# Minibinder design against a Microbacterium glutaredoxin family protein

The starting design is a helical minibinder of 74 residues that rests its third and fourth helices against the target, a glutaredoxin family protein from Microbacterium. Every structure and effect described here comes from computation rather than measurement.

Target sequence: MTTITLIGKDGCHLCDVARGVVEHVLAEMPEDAADRVEVVEKSILEDDALYAEWWEKIPVVLIDDRVHAHWRVAPERLREAVMAAAGVKGVAR

Starting design: GPKRRRSRLSREMERRIMRRLKRFLRKNGKIEILERIENDGELEERALEALAEAEDEEEFDDIARNFVDVLEAQ

In silico complex, binder last:
Amino acid sequence: MTTITLIGKDGCHLCDVARGVVEHVLAEMPEDAADRVEVVEKSILEDDALYAEWWEKIPVVLIDDRVHAHWRVAPERLREAVMAAAGVKGVAR
Amino acid sequence: GPKRRRSRLSREMERRIMRRLKRFLRKNGKIEILERIENDGELEERALEALAEAEDEEEFDDIARNFVDVLEAQ
């Protein structure tokens, strides 16, 4: 199971765009690979530690708790990173 | 570390970024947000470093708009 974490807030235009990129990438992936991916959204308005750490950088995209991108998320780069993470964690050759 | 020097950005670059951010905030009626940023050194430093990373004018404006959205939502 590979986890994509979106750190942002409601009312954030860049956050809405990033969410759309994540959804698009998952929709393009083979279904068996997409089934190994979980998306978690977190709000900096609901977590003081996330606010203090990330307020000026949202949206932040993490893959398995490592920063992948912030502000703008490139679909091709996200796809490559997610496919690699999902393949490494659960794919037999 | 806990104390970050601003040696990465030149003073001229910082002044240019602040002038543009100030113009953006005033144009959008966000004087209170501007004052919060100018009167909190950590807030100012993080705002300047973020805006210095902007790749174009559209991203600069998007980042600045996010500052307003976030700081007002407290």
């Amino acid at each position: 199971m590979t986890t994509i974490t979106l750190i942002g807030k409601d009312g954030c235009h860049l956050c809405d765009v990033a969410r759309g990129v994540v959804e698009h990438v998952l929709a393009e992936m083979p279904e068996d690979a997409a089934d190994r991916v979980e998306v978690v959204e977190k709000s900096i308005l609901e977590d003081d530690a996330l606010y203090a750490e990330w307020w000026e950088k949202i949206p932040v995209v993490l893959i398995d708790d490592r920063v992948h991108a912030h502000w703008r998320v490139a679909p091709e780069r996200l796809r490559e990173a997610v496919m690699a993470a999902a393949g490494v964690k659960g794919v037999a050759r | 570390g806990p104390k970050r020097r601003r040696s990465r950005l030149s003073r001229e670059m910082e002044r240019r970024i602040m002038r543009r951010l100030k113009r953006f905030l005033r144009k959008n009626g966000k004087i209170e947000i501007l004052e919060r940023i100018e009167n909190d050194g950590e807030l100012e430093e993080r705002a300047l470093e973020a805006l210095a990373e902007a790749e174009d004018e559209e991203e600069f404006d998007d980042i600045a708009r996010n500052f307003v959205d976030v700081l007002e939502a407290q």

The binder's Leu43, Phe67, Val70 and Leu71 gather around the target's Trp55, while its Ala50, Glu53 and Ile63 lie against the target's Trp71. The binder's Arg46 pairs with the target's Glu56, and its Asp56 with the target's Arg72.

Round 1. The variant carrying L43I, N66S and V70I looks, in the prediction, like a much worse binder than the starting design. No reliable pose emerges. Originally, the binder's Leu43 and Val70 touch the target's Trp55, and its Asn66 hydrogen-bonds to the backbone of the target's Ile58. Serine may be too short for that bond, or isoleucine too bulky at 70, but the replacements cannot be separated.

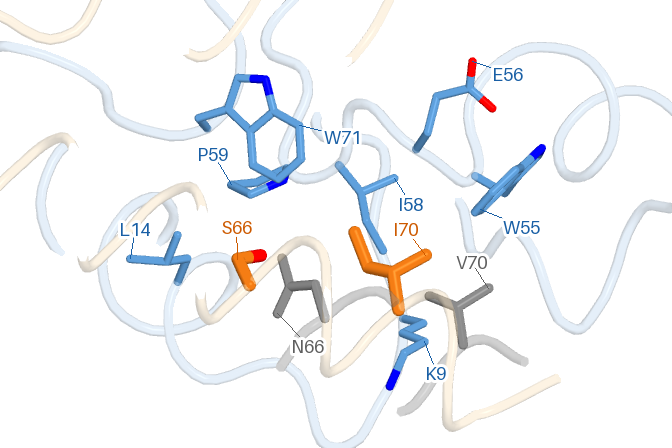
V70I and N66S near the target's Trp55 and Ile58, with old side chains gray, new ones orange and target residues blue. Throughout, dashed lines are the polar contacts of just the one model drawn; the text counts only contacts that most of the models share.

Round 2. As a variant of the starting design, E58P with D62E is predicted to bind far more weakly. Its placement is uncertain. Both positions lie in the binder's fourth helix, where Glu58 grazes the target's Arg72 and Asp62 rests on the target's Leu14. Proline lacks a backbone amide hydrogen and may disturb the helix, though the longer glutamate could also contribute.

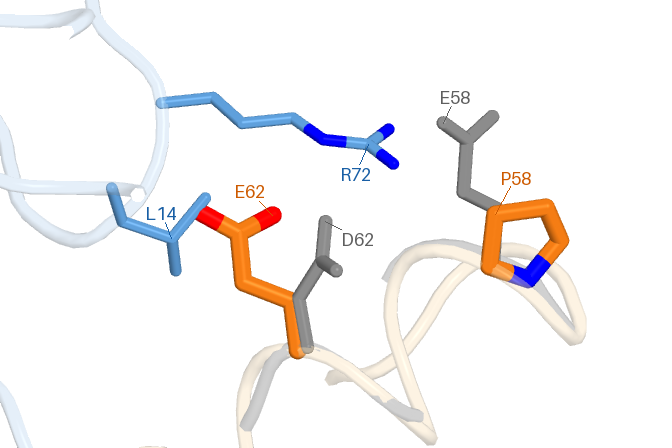
D62E and E58P overlaid on the earlier pose, with the target's Leu14 and Arg72.

Round 3. In the presence of R65M, predicted binding appears essentially unaffected. Neither arginine nor methionine at this fourth-helix position keeps a contact with the target, which may be why losing the charge matters little. The starting design is retained.

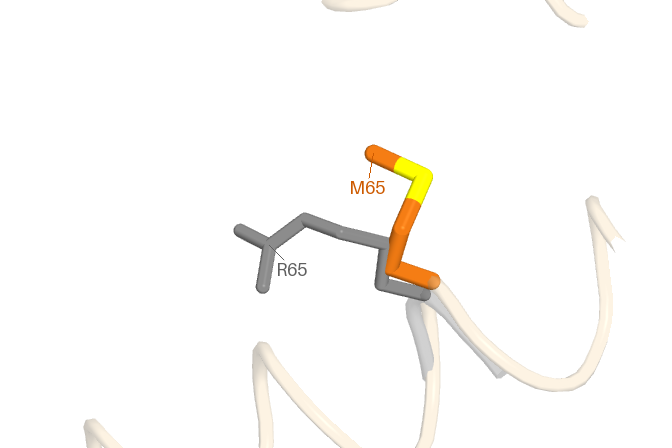
R65M, with no target residue close enough to draw.

Round 4. The variant combining L43I, F67M and V70A looks like a better binder than the starting design in the model. The binder's Ile43 still touches the target's Trp55, and its flexible Met67 covers the target's Trp55 and Glu56 as phenylalanine did. Its Ala70 gives up valine's contacts with the target's Ile44 and Ile58, stays on Trp55 and gains a hydrogen bond from its own backbone to the target's Tyr51. Smaller side chains may let the helix settle more comfortably, although no replacement can take sole credit. All three are carried forward.

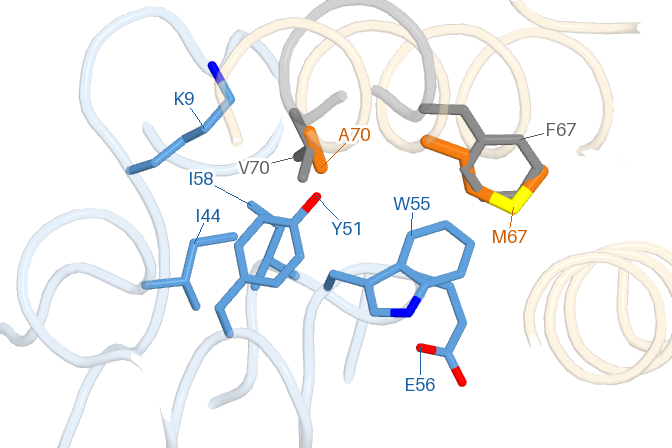
V70A and F67M beside the target's Ile44, Tyr51, Trp55, Glu56 and Ile58.

Round 5. With R46H, A50E and E58D, the best design so far becomes a much weaker predicted binder. The model cannot place it reliably. The binder's Arg46, in the third helix, normally forms a salt bridge with the target's Glu56 and hydrogen-bonds to the backbone of the target's Ala52 and Glu53. Histidine is shorter and mostly uncharged, and glutamate at binder position 50 would bring negative charge beside that same Glu56. Either could be harmful, while position 58 has only a marginal contact to lose.

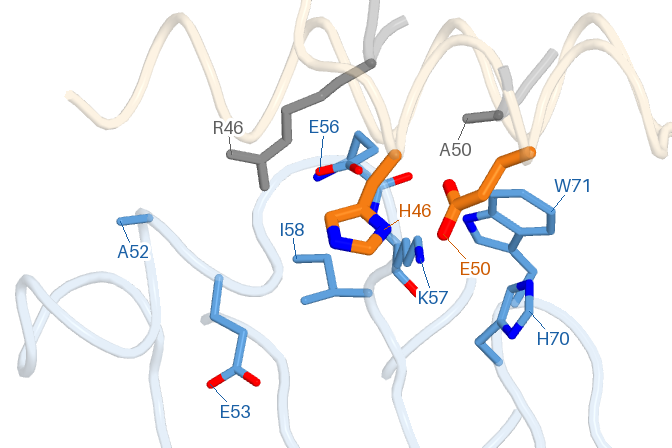
R46H and A50E overlaid on the earlier pose, with the target's Ala52, Glu53, Glu56 and Trp71.

Round 6. In the presence of R46F alone, modelled binding appears greatly diminished. Again there is no dependable pose. Phenylalanine could in principle lie against the target's Trp55 as arginine does, but its ring offers neither charge nor hydrogen-bond donors. This suggests that the polar tip of the binder's Arg46 helps anchor the complex.

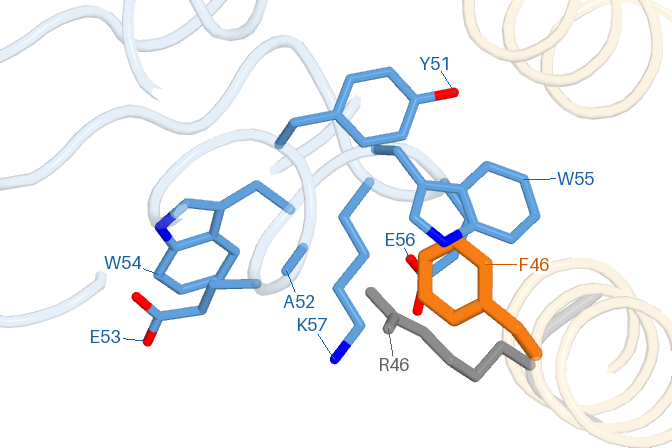
R46F overlaid on the earlier pose, with the target's Ala52, Glu53, Trp55 and Glu56.

Round 7. The R46L and N66L variant is expected to be a far worse binder than the best design so far. Its position on the target is unresolved. Leucine side chains can reproduce neither the polar contacts of the binder's Arg46 nor the hydrogen bond from its Asn66 to the target's Ile58. Given round 6, losing arginine may be explanation enough.

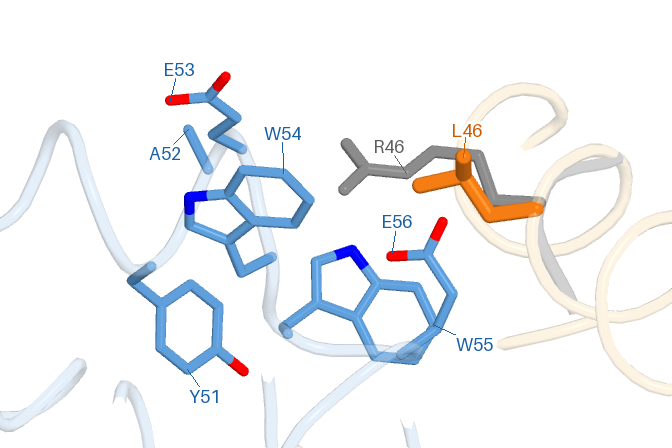
R46L overlaid on the earlier pose, with the target's Ala52, Glu53, Trp55 and Glu56.

Round 8. As a variant of the best design so far, E58D with L71V is a weaker predicted binder. Both replacements shorten side chains in the fourth helix. The binder's Asp58 skims the target's Arg72 as glutamate did, and its Val71 stays on the target's Trp55 while adding a backbone hydrogen bond to the target's Tyr51. The contacts do not explain the decline, though valine may cover the ring less well and is less suited to helices.

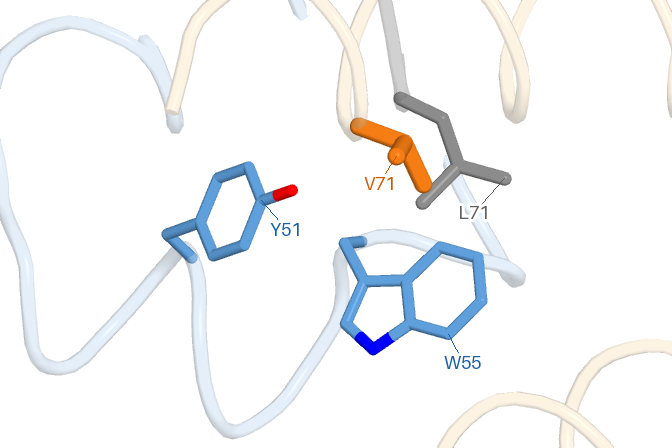
L71V beside the target's Tyr51 and Trp55.

Round 9. In the presence of R15E and D56S, computed binding appears enhanced. Binder position 15, in the first helix, has no lasting target contact with either charge. The binder's loop residue Asp56 by now only brushes the target's Arg72, and serine loses even that. The gain has no evident source in the contacts and cannot be assigned to either replacement. Both are kept.

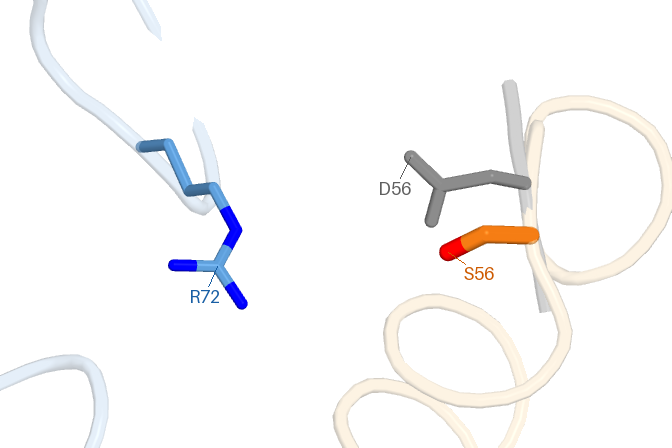
D56S near the target's Arg72.

Round 10. The I43P and L71F variant looks, by prediction, like a much worse binder than the best design so far. It finds no trustworthy pose. The binder's Ile43 and Leu71 both touch the target's Trp55, so two parts of one patch change together. Proline may distort the third helix, and phenylalanine may be too large for the space leucine fills.

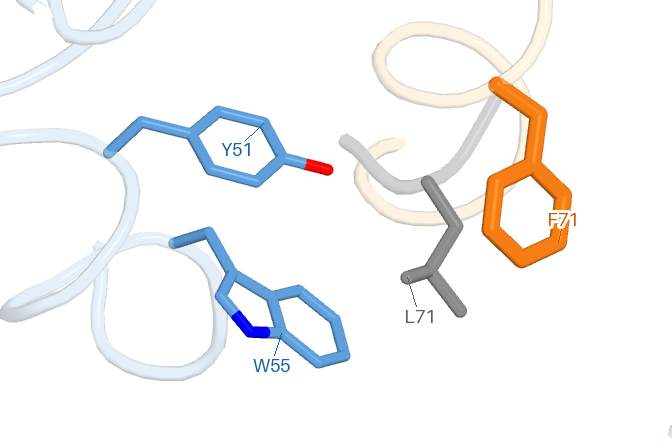
L71F beside the target's Tyr51 and Trp55.

Round 11. As a variant of the best design so far, L71S is predicted to be a far weaker binder. The small, polar serine loses leucine's contact with the target's Trp55 and merely grazes its Tyr51. The binder's neighboring Ala70 also comes away from Trp55. Leucine therefore seems to hold this end of the helix against the tryptophan.

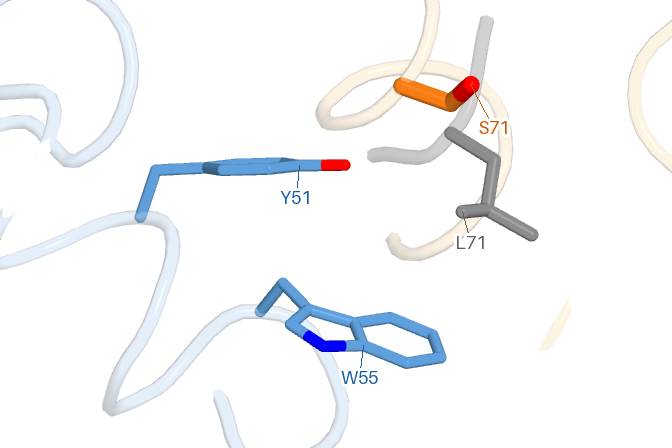
L71S with the target's Tyr51 and Trp55.

Round 12. In the presence of M18Y, binding appears enhanced in the model. Neither methionine nor tyrosine at this first-helix position holds a target contact, so the interface offers no explanation. An effect on the binder's own fold is possible. Tyr18 is carried forward.

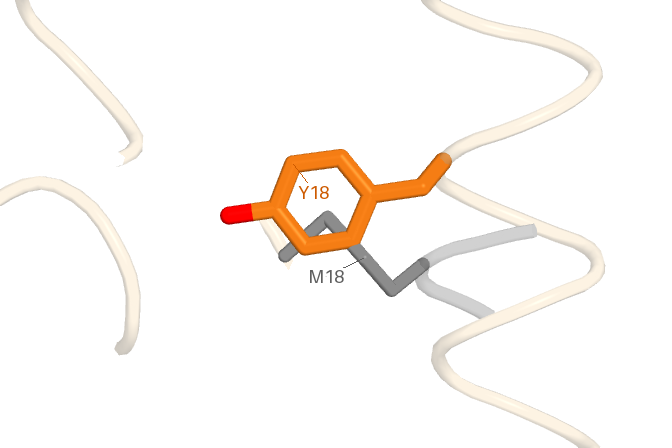
M18Y, with no target residue near enough to show.

Round 13. The variant with E53Q, M67I and A70V is expected to be a worse binder than the best design so far. The binder's Gln53 remains on the target's Trp71, while its Ile67 keeps the target's Trp55 but loses Glu56. Its Val70 reaches the target's Lys9 and Ile44 but lacks alanine's backbone hydrogen bond to the target's Tyr51. Elsewhere, the binder's Asp62 leaves the target's His13 and takes over from the binder's Glu55 in a salt bridge with the target's Arg72. The binder's Asn66 also regains its hydrogen bond to the target's Ile58. Together these changes suggest that the fourth helix shifts.

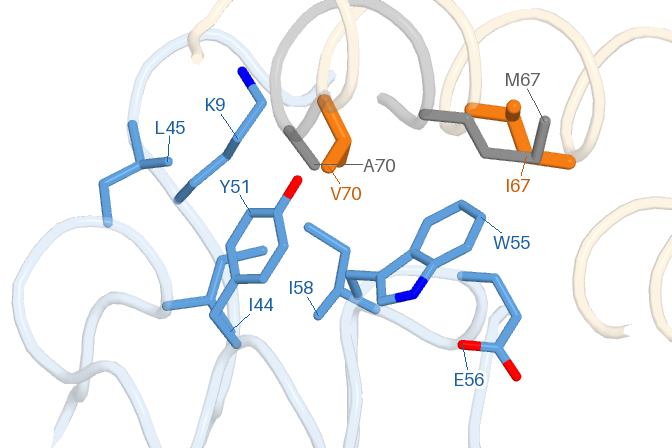
A70V and M67I with the target's Lys9, Ile44, Tyr51, Trp55 and Glu56.

Round 14. With A47R and A73G, the best design so far becomes a much weaker predicted binder. No convincing pose remains. The binder's Ala47 lightly touches the target's Trp55, and its Ala73 the target's Leu45. Arginine may crowd the tryptophan and glycine may loosen the end of the fourth helix, but their effects are not separated.

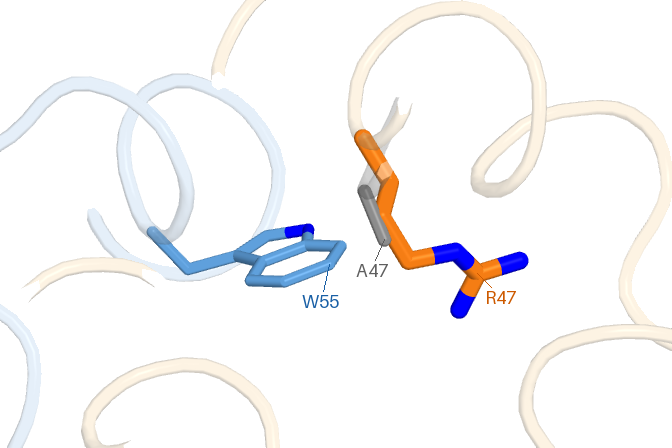
A47R next to the target's Trp55.

Round 15. In the presence of A70V alone, predicted binding appears sharply diminished. As in round 13, valine adds contacts with the target's Lys9 and Ile44 and loses the backbone hydrogen bond to its Tyr51. The binder's Glu55 again leaves the target's Arg72, and its Asp62 the target's His13. The extra bulk plausibly displaces the helix, which supports a role for alanine in round 4. The milder decline in round 13 suggests that the other replacements there partly compensate.

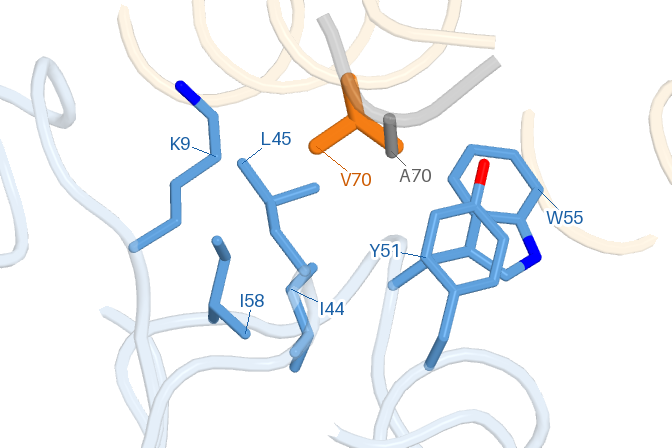
A70V among the target's Lys9, Ile44, Tyr51 and Trp55.

Round 16. The I43F variant looks like a far worse binder than the best design so far in the prediction. Both side chains touch the target's Trp55, so the contacts alone do not account for this. The rigid ring may fit poorly among the other binder residues surrounding the tryptophan.

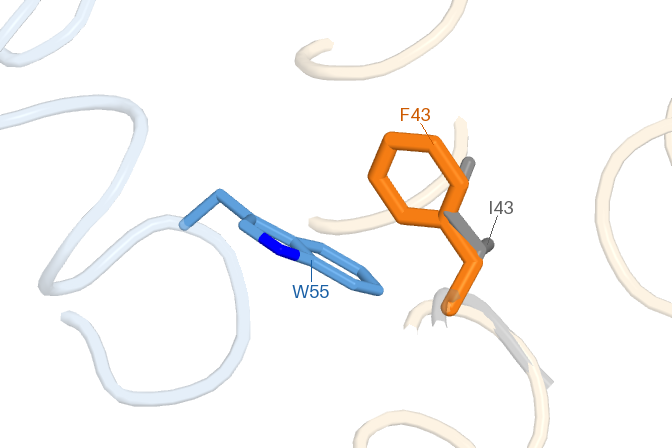
I43F against the target's Trp55.

Round 17. As a variant of the best design so far, E38L is predicted to be about equally effective. This second-helix position has no steady target contact as glutamate or leucine, consistent with its tolerance. The replacement is not kept.

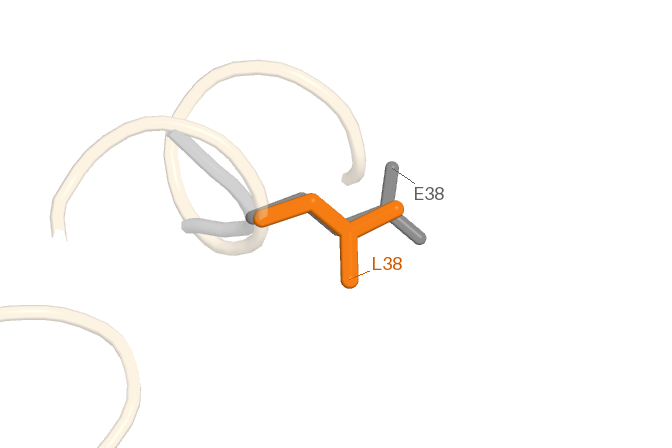
E38L, with no target residue within drawing range.

Round 18. In the presence of E53Y and Q74A, modelled binding appears greatly diminished. The binder's Tyr53 stays on the target's Trp71 and extends to its Arg72, which the binder's Glu55 no longer lies against. At the binder's C-terminus, Ala74 still touches the target's Tyr51 but loses glutamine's hydrogen bond to it. Either change could be responsible, and neither is kept.

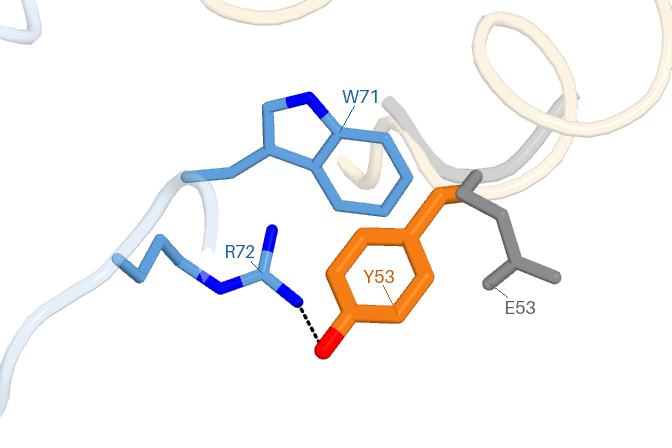
E53Y beside the target's Trp71 and Arg72.

The best design overall is that of round 12, carrying R15E, M18Y, L43I, D56S, F67M and V70A. Its interface is modelled with confidence, and it is predicted to bind far better than the starting design.

Final design: GPKRRRSRLSREMEERIYRRLKRFLRKNGKIEILERIENDGEIEERALEALAEAESEEEFDDIARNMVDALEAQ

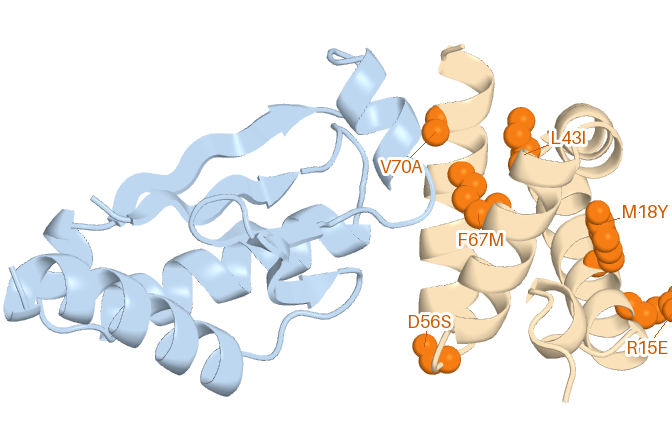
The final complex, with the target pale blue, the binder pale orange and side chains that differ from the start as orange spheres.

The predictions favor a binder that surrounds the target's Trp55 with moderately sized nonpolar side chains: Ile43, Met67 and Leu71. They favor alanine at binder position 70, whose backbone bonds to the target's Tyr51, and arginine at 46, which engages the target's Glu56 and nearby backbone. The preferred design also covers the target's Trp71 with Ala50, Glu53 and Ile63, and hydrogen-bonds to the target's Tyr51 through Gln74. Its acidic Glu55 and Glu59 meet the target's Arg72, and its Asp69 the target's Lys9, although these roles are not tested individually.

The clearest things to avoid in the binder, by these predictions, are phenylalanine at 43, losing arginine at 46, valine at 70 and serine at 71. Prolines in the contacting helices are suspect, though they appear only alongside other replacements. Additional contacts do not by themselves improve predicted binding, and positions away from the target, such as 18, can still matter.